Side-chain swaps in a minibinder against a bacterial thioredoxin-like protein

The target was a thioredoxin-like fold domain-containing protein from bacteria.

Target sequence: MKVEFFSAECKLCNSTLELLTSAFPDLPITVHRQSECVDGSCCRLAASYGVRAVPSLVVDGKIVLVGRPSPSDIKALANALGYGG

Starting binder sequence: PSRLERIVERYIRKMYEEFEEVMRSIKGSSLSLDERLLLIYAVVFRLNAEFFEEIKDESLEEKRRAIKKYMRRAKRLIVEYEEKVEEEWRRQN

Backbone model:
């Protein structure tokens, strides 16, 4: 299972990453920061997944979250990631 | 001004213009603060990607210099519009 988070290090991006890492403290998340991959590689990767906005969370190549998660989004993610059981 | 400097200026102008369009579209809307900010960040994500693509064939040193200038100016504009979005939302709510 590969969990990837796409960020431009904006306010919503940073707060969303904090929410995710707080909710899933042992989950390895690969963070793609647009400012750090200036060769365009993360933009091409994002496009390959269909990511068109930040923040976005991608699990096994599928977009599962766009924007800040609601509590129900966190619950659904927990089930999908095996955290509930 | 150099070719790369003109490209930087063009993309910063595009970002400003598109941010202004976002401000007009969200004014009086029922969108939450987070939804409004997401519209700003969608513009940022797309324009960054377009800028990187437009300069992809330039030398590494020229790209590094142009990206530094672009990112500095874009960050300033992003912070400005984050504040404008928050102020407009507070005024309505």
């Amino acid at each position: 299972m590969k969990v990837e988070f796409f960020s431009a290090e904006c306010k919503l991006c940073n707060s969303t990453l904090e929410l995710l890492t707080s909710a899933f403290p042992d989950l390895p998340i690969t963070v793609h920061r647009q400012s750090e991959c200036v060769d365009g590689s993360c933009c091409r990767l994002a496009a390959s997944y269909g990511v068109r906005a930040v923040p976005s969370l991608v699990v096994d190549g599928k977009i599962v979250l766009v924007g800040r998660p609601s509590p129900s989004d966190i619950k659904a993610l927990a089930n999908a990631l095996g955290y509930g059981g | 001004p150099s070719r790369l400097e003109r490209i930087v200026e063009r993309y910063i102008r595009k970002m400003y213009e598109e941010f202004e369009e976002v401000m007009r579209s969200i004014k009086g809307s029922s969108l939450s603060l987070d939804e409004r900010l997401l519209l700003i960040y969608a513009v940022v994500f797309r324009l960054n990607a377009e800028f990187f693509e437009e300069i992809k064939d330039e030398s590494l040193e020229e790209k590094r210099r142009a990206i530094k200038k672009y990112m500095r100016r874009a960050k300033r504009l992003i912070v400005e519009y984050e504040e404008k979005v928050e102020e407009e939302w507070r005024r309505q709510n």

All structures and binding outcomes in this document were predicted computationally, not measured.

The first trial was I67Y. Carrying this swap, the binder formed a predicted interaction with the target that roughly matched that of the starting design. Ile67, on the binder's third helix, had rested against the target's Val38. Tyrosine instead lay against target Ser35 and hydrogen-bonded to the backbone of Gln34 and Ser35, while binder Phe52 gained contact with target Gly40. The gains may simply have offset the lost hydrophobic contact. The starting design remained the baseline, the best design so far and the one on which the next swap was made.

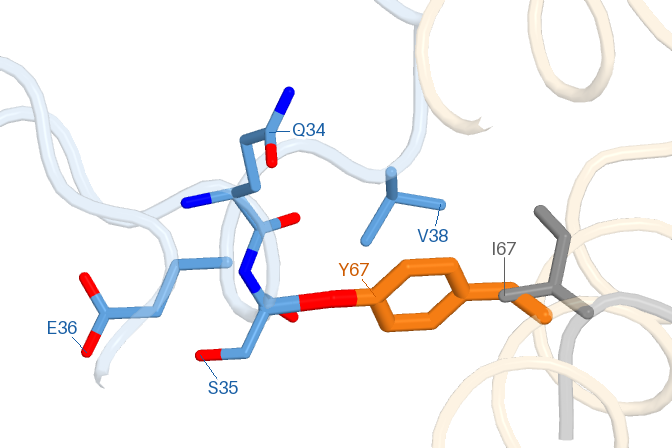
I67Y near target Gln34, Ser35, Glu36 and Val38, with the old side chain in gray, the new one in orange and target residues in blue. Here and below, any dashes link polar atoms that lie close in one sampled model; a bond that most other predictions lack is treated as absent in the text.

Under N48K, the predicted affinity moved sharply downward. Asn48, on the binder's second helix, had sat against the target's Gln34 and hydrogen-bonded to it. With lysine, the binder could not be placed reliably on the target, so there were no new contacts to interpret. A long, charged side chain was probably a poor substitute for a compact, neutral amide.

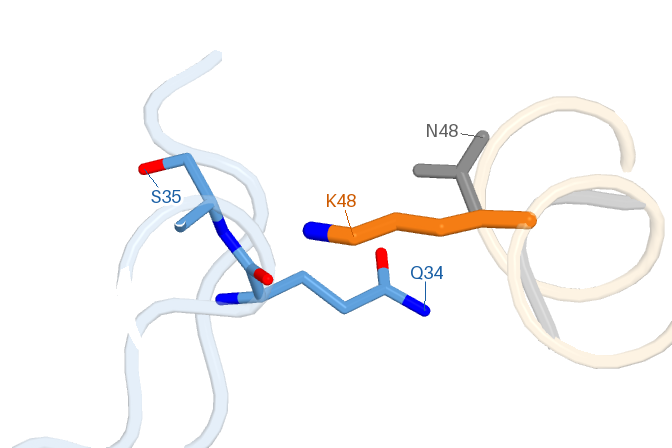
N48K beside target Gln34 and Ser35, with the variant laid onto the earlier design's pose.

Modelled binding to the target, given N48S, dropped. Serine kept a polar group at this binder position, but it is shorter than asparagine and may have fallen short of target Gln34. The bound arrangement was too uncertain to confirm that, and Asn48 stayed.

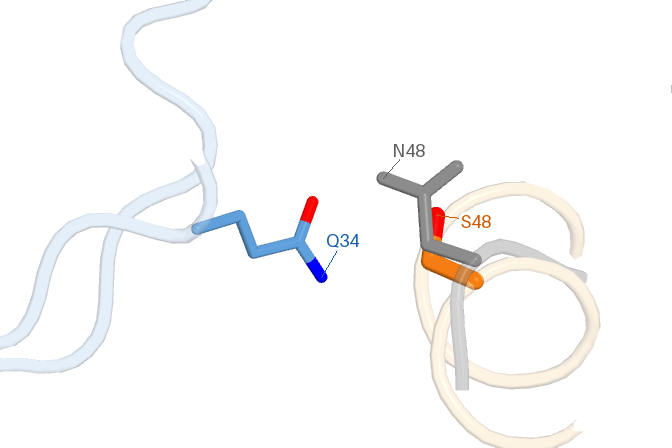
N48S shown with the target's Gln34.

Adding D34E to the binder was expected to make binding weaker. Asp34, on the binder's second helix, had formed a salt bridge with the target's Arg68. Glutamate carries the same charge on a side chain one carbon longer, yet the variant gave no dependable model of the complex. This suggested that reach mattered here as well as charge.

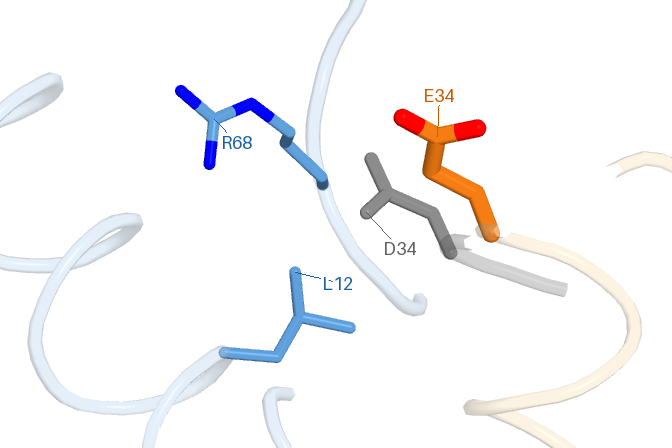
D34E beside target Leu12 and Arg68.

Carrying E82R, the binder formed an interaction predicted to be far weaker than the baseline's. Glu82, on the binder's third helix, had lain against target Lys11, which also formed a salt bridge with binder Glu86. The variant's position on the target was unresolved, but a positive charge beside that lysine would plausibly have repelled it.

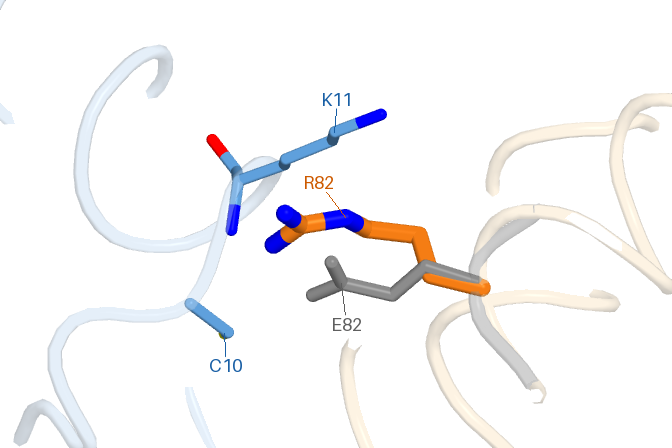
E82R near target Cys10 and Lys11, with the variant superimposed on the earlier design's pose.

Under N48L, the computed affinity fell steeply. Leucine is close to asparagine in size, but its side chain cannot make the hydrogen bond that binder Asn48 had made with target Gln34. No trustworthy bound structure emerged. The likely lesson was that similar bulk without polarity did not suit this spot.

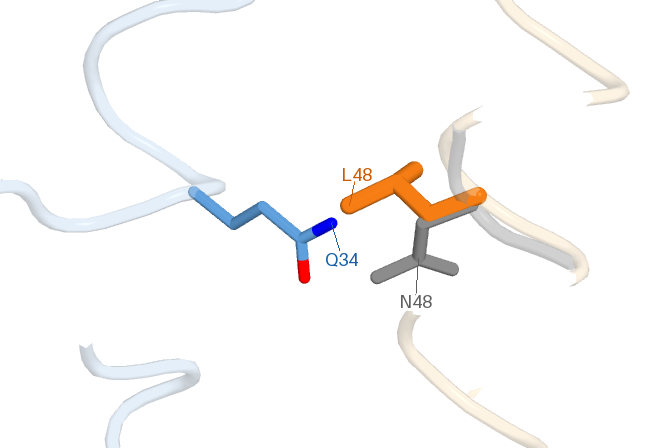
N48L next to the target's Gln34.

Predicted binding, given A42E, rose. Ala42, on the binder's second helix, had only grazed the target's Arg52 and Ala53, whereas the longer glutamate settled against Ala53. Better filling of that space may explain the gain. A negative charge near target Arg52 could also have helped, although no salt bridge appeared. A42E was carried forward into the new baseline.

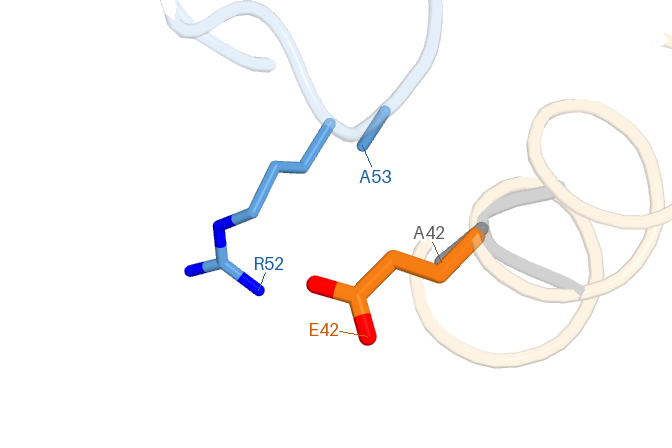
A42E with target Arg52 and Ala53.

Adding D34F was predicted to make binding much weaker. In the baseline, binder Asp34 both leaned on target Arg68 and paired with its charge. Phenylalanine removed the acid and put a bulky ring in its place, and the complex could no longer be modelled with confidence. Either change could have been responsible.

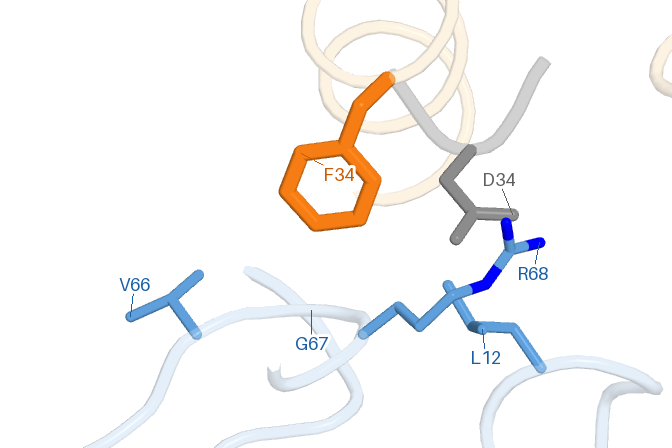
D34F among target Leu12, Val66, Gly67 and Arg68.

Carrying R64E, the binder formed a modelled interaction about as strong as the baseline's. Arg64, on the binder's third helix, had just brushed target Val38, and glutamate found no consistent partner on the target. Even a charge reversal seemed to matter little at this fringe of the interface. The swap was not kept.

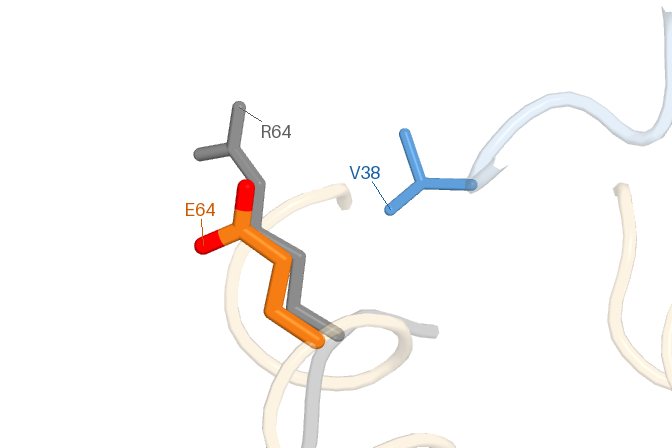
R64E near the target's Val38.

Under A49K, the predicted affinity moved downward. Ala49, on the binder's second helix, had fitted against target Cys43, while lysine made only glancing contact with Cys43 and Ala47. Binder Met71 gained contact with target Gln34, but the backbone hydrogen bond from binder Phe45 to that glutamine disappeared. The small methyl group of alanine probably allowed a close approach that lysine disturbed.

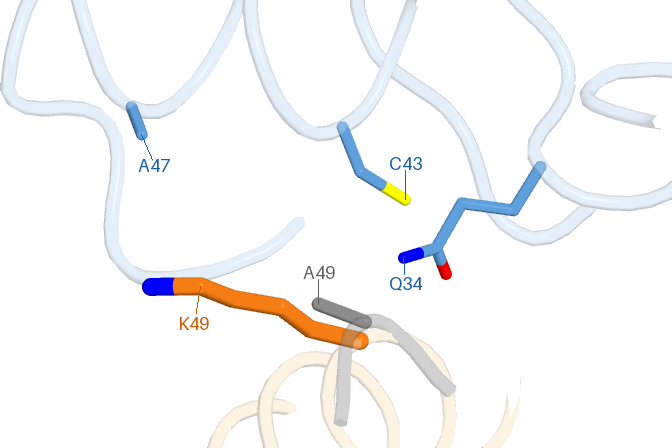
A49K with target Gln34, Cys43 and Ala47.

Computed binding to the target, given I78M, rose markedly. Ile78, on the binder's third helix, had made no lasting contact with the target. Methionine reached target Cys10, and binder Leu37 also came to rest on target Leu12. Being unbranched, longer and more flexible than isoleucine, methionine apparently extended the hydrophobic contact over this patch. The baseline became A42E + I78M.

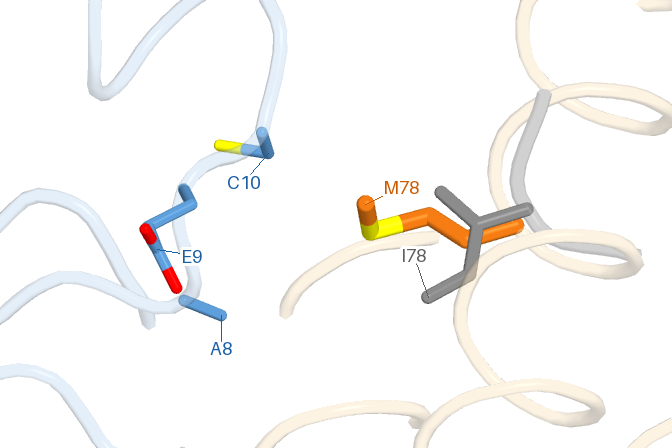
I78M beside target Ala8, Glu9 and Cys10.

Adding Y41R was expected to weaken binding greatly. Tyr41, on the binder's second helix, had covered the target's Cys10, Leu12 and Val54. The arginine variant had no reliable placement on the target. A broad aromatic ring presumably suited this nonpolar surface much better than a flexible chain whose charged tip is costly to bury.

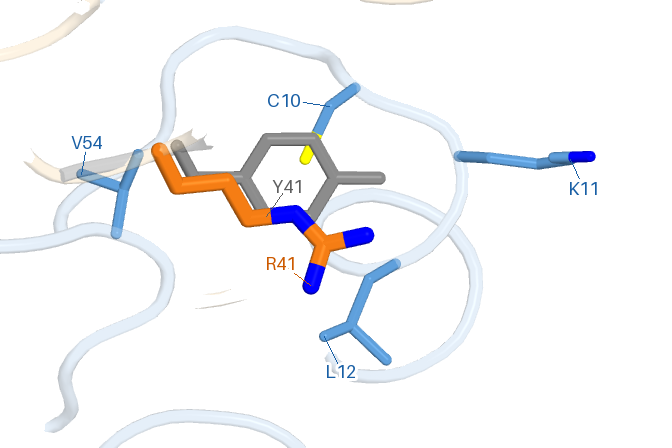
Y41R with target Cys10, Lys11, Leu12 and Val54.

Carrying D34K, the binder formed a far weaker predicted interaction than the baseline did. Binder Asp34 had touched target Leu12 and held the salt bridge to Arg68. Lysine did neither, and only skimmed target Val66 and Asp73. The losses spread along the helix, as binder Leu37 parted from target Leu12 and binder Tyr41 from target Val54. Repulsion from Arg68 may have unsettled the neighbouring hydrophobic contacts.

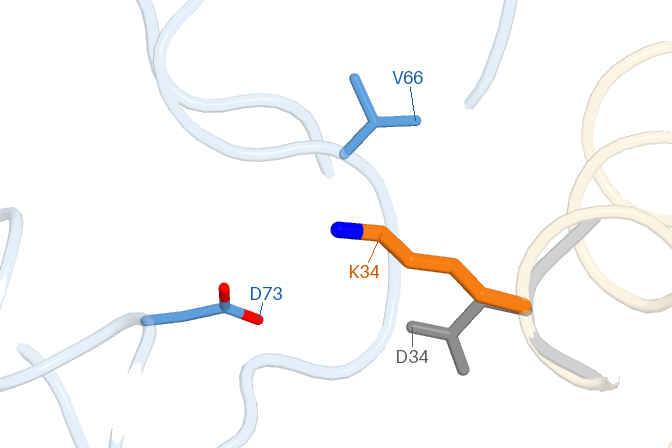
D34K near target Val66 and Asp73, with the old binder laid onto the new pose.

Under N48T, the modelled affinity hardly moved. Threonine gave up the hydrogen bond to target Gln34 and made only faint contact with Gln34 and Cys43. Binder Phe45 also lost its hold on that glutamine, and binder Ile67 left target Val38. In exchange, the binder's Phe52 and Leu60 met target Asp39, and binder Lys63 formed a salt bridge with it. These gains may have compensated for the losses, so a level outcome need not mean an unchanged interface. The baseline kept Asn48.

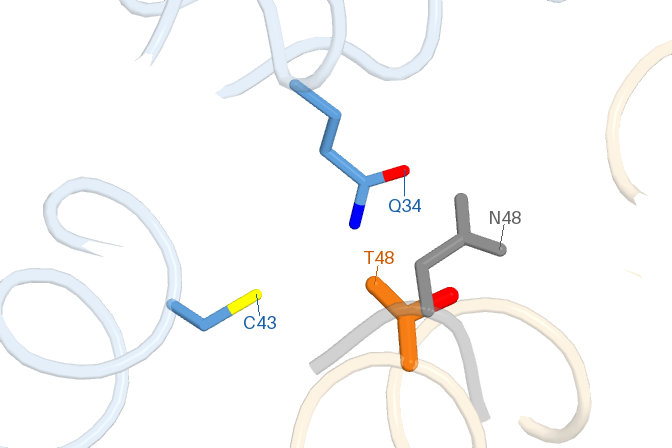
N48T beside target Gln34 and Cys43.

Predicted binding, given D34E on the A42E + I78M baseline, dropped sharply. Like the aspartate it replaced, glutamate touched target Leu12. It also lay against target Arg68 and hydrogen-bonded to its backbone, but the salt bridge was gone. Meanwhile, binder Leu38 took over from Leu37 against target Leu12. The extra carbon seemed to put the acid out of register with the arginine's charged group, which would fit the earlier trial of this swap too.

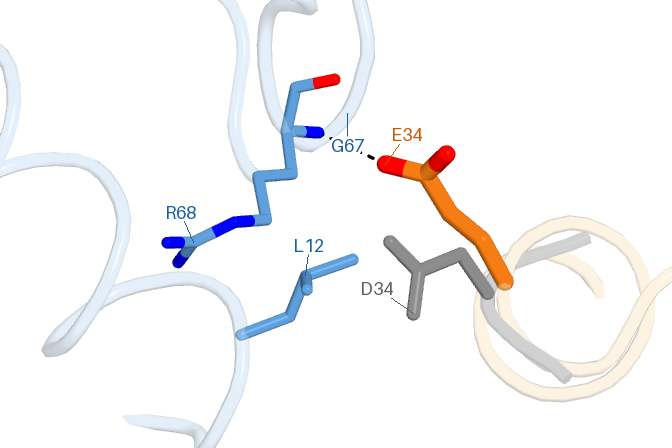
D34E with target Leu12, Gly67 and Arg68.

Adding N48Y was predicted to make binding far weaker. Tyrosine lay against target Gln34 and Cys43, and hydrogen-bonded to the backbone of target Cys37 in place of asparagine's bond to Gln34. Binder Glu82 gained contact with target Lys11. However, binder Phe45 lost its packing and backbone hydrogen bond with target Gln34, and binder Ala49 separated from target Cys43. The large ring probably made its own contacts at the expense of its neighbours.

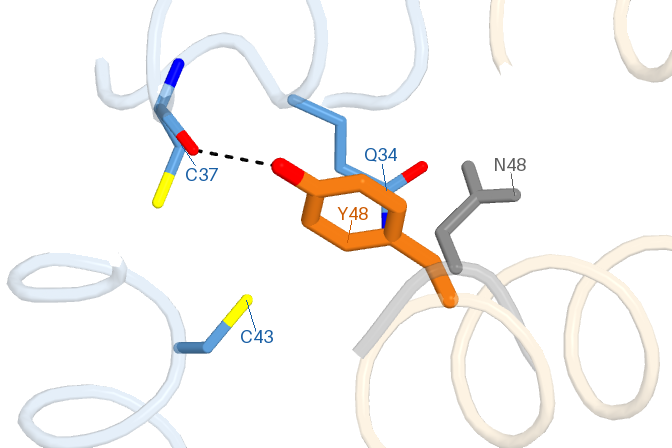
N48Y among target Gln34, Cys37 and Cys43.

Carrying F45P, the binder formed a computed interaction much weaker than the baseline's. Phe45, on the binder's second helix, had spanned target Gln34, Ala46, Val51, Arg52 and Val54, with a backbone hydrogen bond to Gln34. Proline met only target Ala53. The binder's Asp34 and Leu37 left target Leu12, and its Asn48 no longer rested on target Gln34, although its Phe52 and Met78 picked up target Cys37 and Ala8, respectively. Proline covers little surface and lacks the backbone NH used in helical hydrogen bonds, so it may also have distorted the helix.

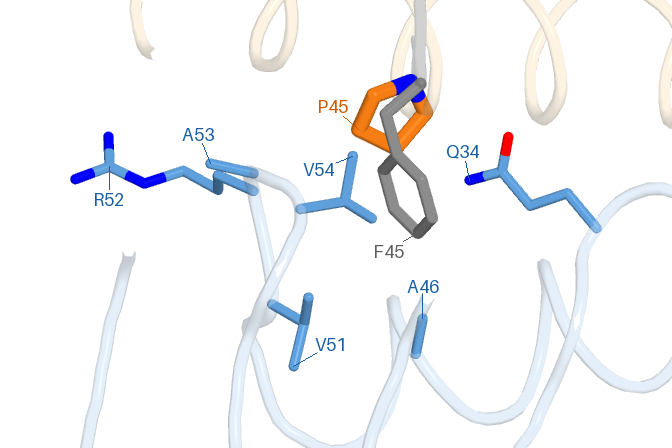
F45P with target Gln34, Ala46 and the stretch from Val51 to Val54.

Under F45M, the predicted affinity moved upward. Methionine lay along the target loop of Arg52, Ala53 and Val54, giving up phenylalanine's contacts with target Gln34, Ala46 and Val51. Binder Leu38 gained target Leu12, and binder Phe52 and Leu60 gained target Asp39. The binder's Asn48, Ile67 and Met71 lost their packing against target Gln34, Val38 and Ser35, respectively. A flexible, helix-friendly side chain may have let the binder settle more favorably, though so mixed an exchange did not clearly explain the gain. The swap was kept.

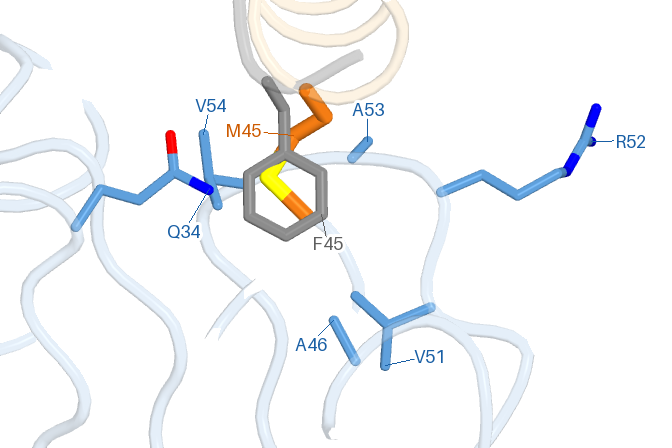
F45M with target Gln34, Ala46, Val51, Arg52, Ala53 and Val54.

The best design overall was A42E + F45M + I78M. It was predicted to bind far better than the starting design, and its interface was modelled with confidence.

Final binder sequence: PSRLERIVERYIRKMYEEFEEVMRSIKGSSLSLDERLLLIYEVVMRLNAEFFEEIKDESLEEKRRAIKKYMRRAKRLMVEYEEKVEEEWRRQN

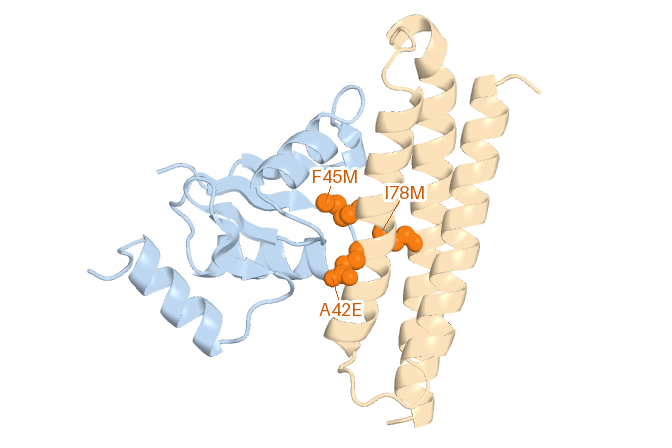
The whole final complex, with the target in pale blue, the binder in pale orange and the side chains that differ from the start as orange spheres.

Against this target, the predictions favored a binder whose second helix carried the middle of the interface, supported by the third. Hydrophobic cover of the target's Cys10, Leu12 and Val54 came from an aromatic ring at binder position 41, leucines at 37 and 38, and a methionine at 78 that reached where isoleucine had not. Along the target loop from Arg52 to Val54, the predictions preferred methionine to phenylalanine at binder position 45, and glutamate to alanine at 42.

Around that core, they favored well-placed polar groups. Binder position 34 did best with aspartate facing target Arg68, and even glutamate was a poor replacement. Glutamates at binder positions 82 and 86 flanked target Lys11. Position 48 suited a compact polar residue near target Gln34, with threonine the only tested alternative to match asparagine, and position 49 suited a small alanine against target Cys43. In the best design, the binder's Phe52, Leu60 and Lys63 also gathered around target Asp39, though none was itself swapped. The swaps at binder positions 64 and 67 made little difference.

The predictions argued against positive charge at binder positions 34, 41, 48, 49 and 82, against bulky rings at 34 and 48, against leucine or serine at 48, and against proline within the helix at 45.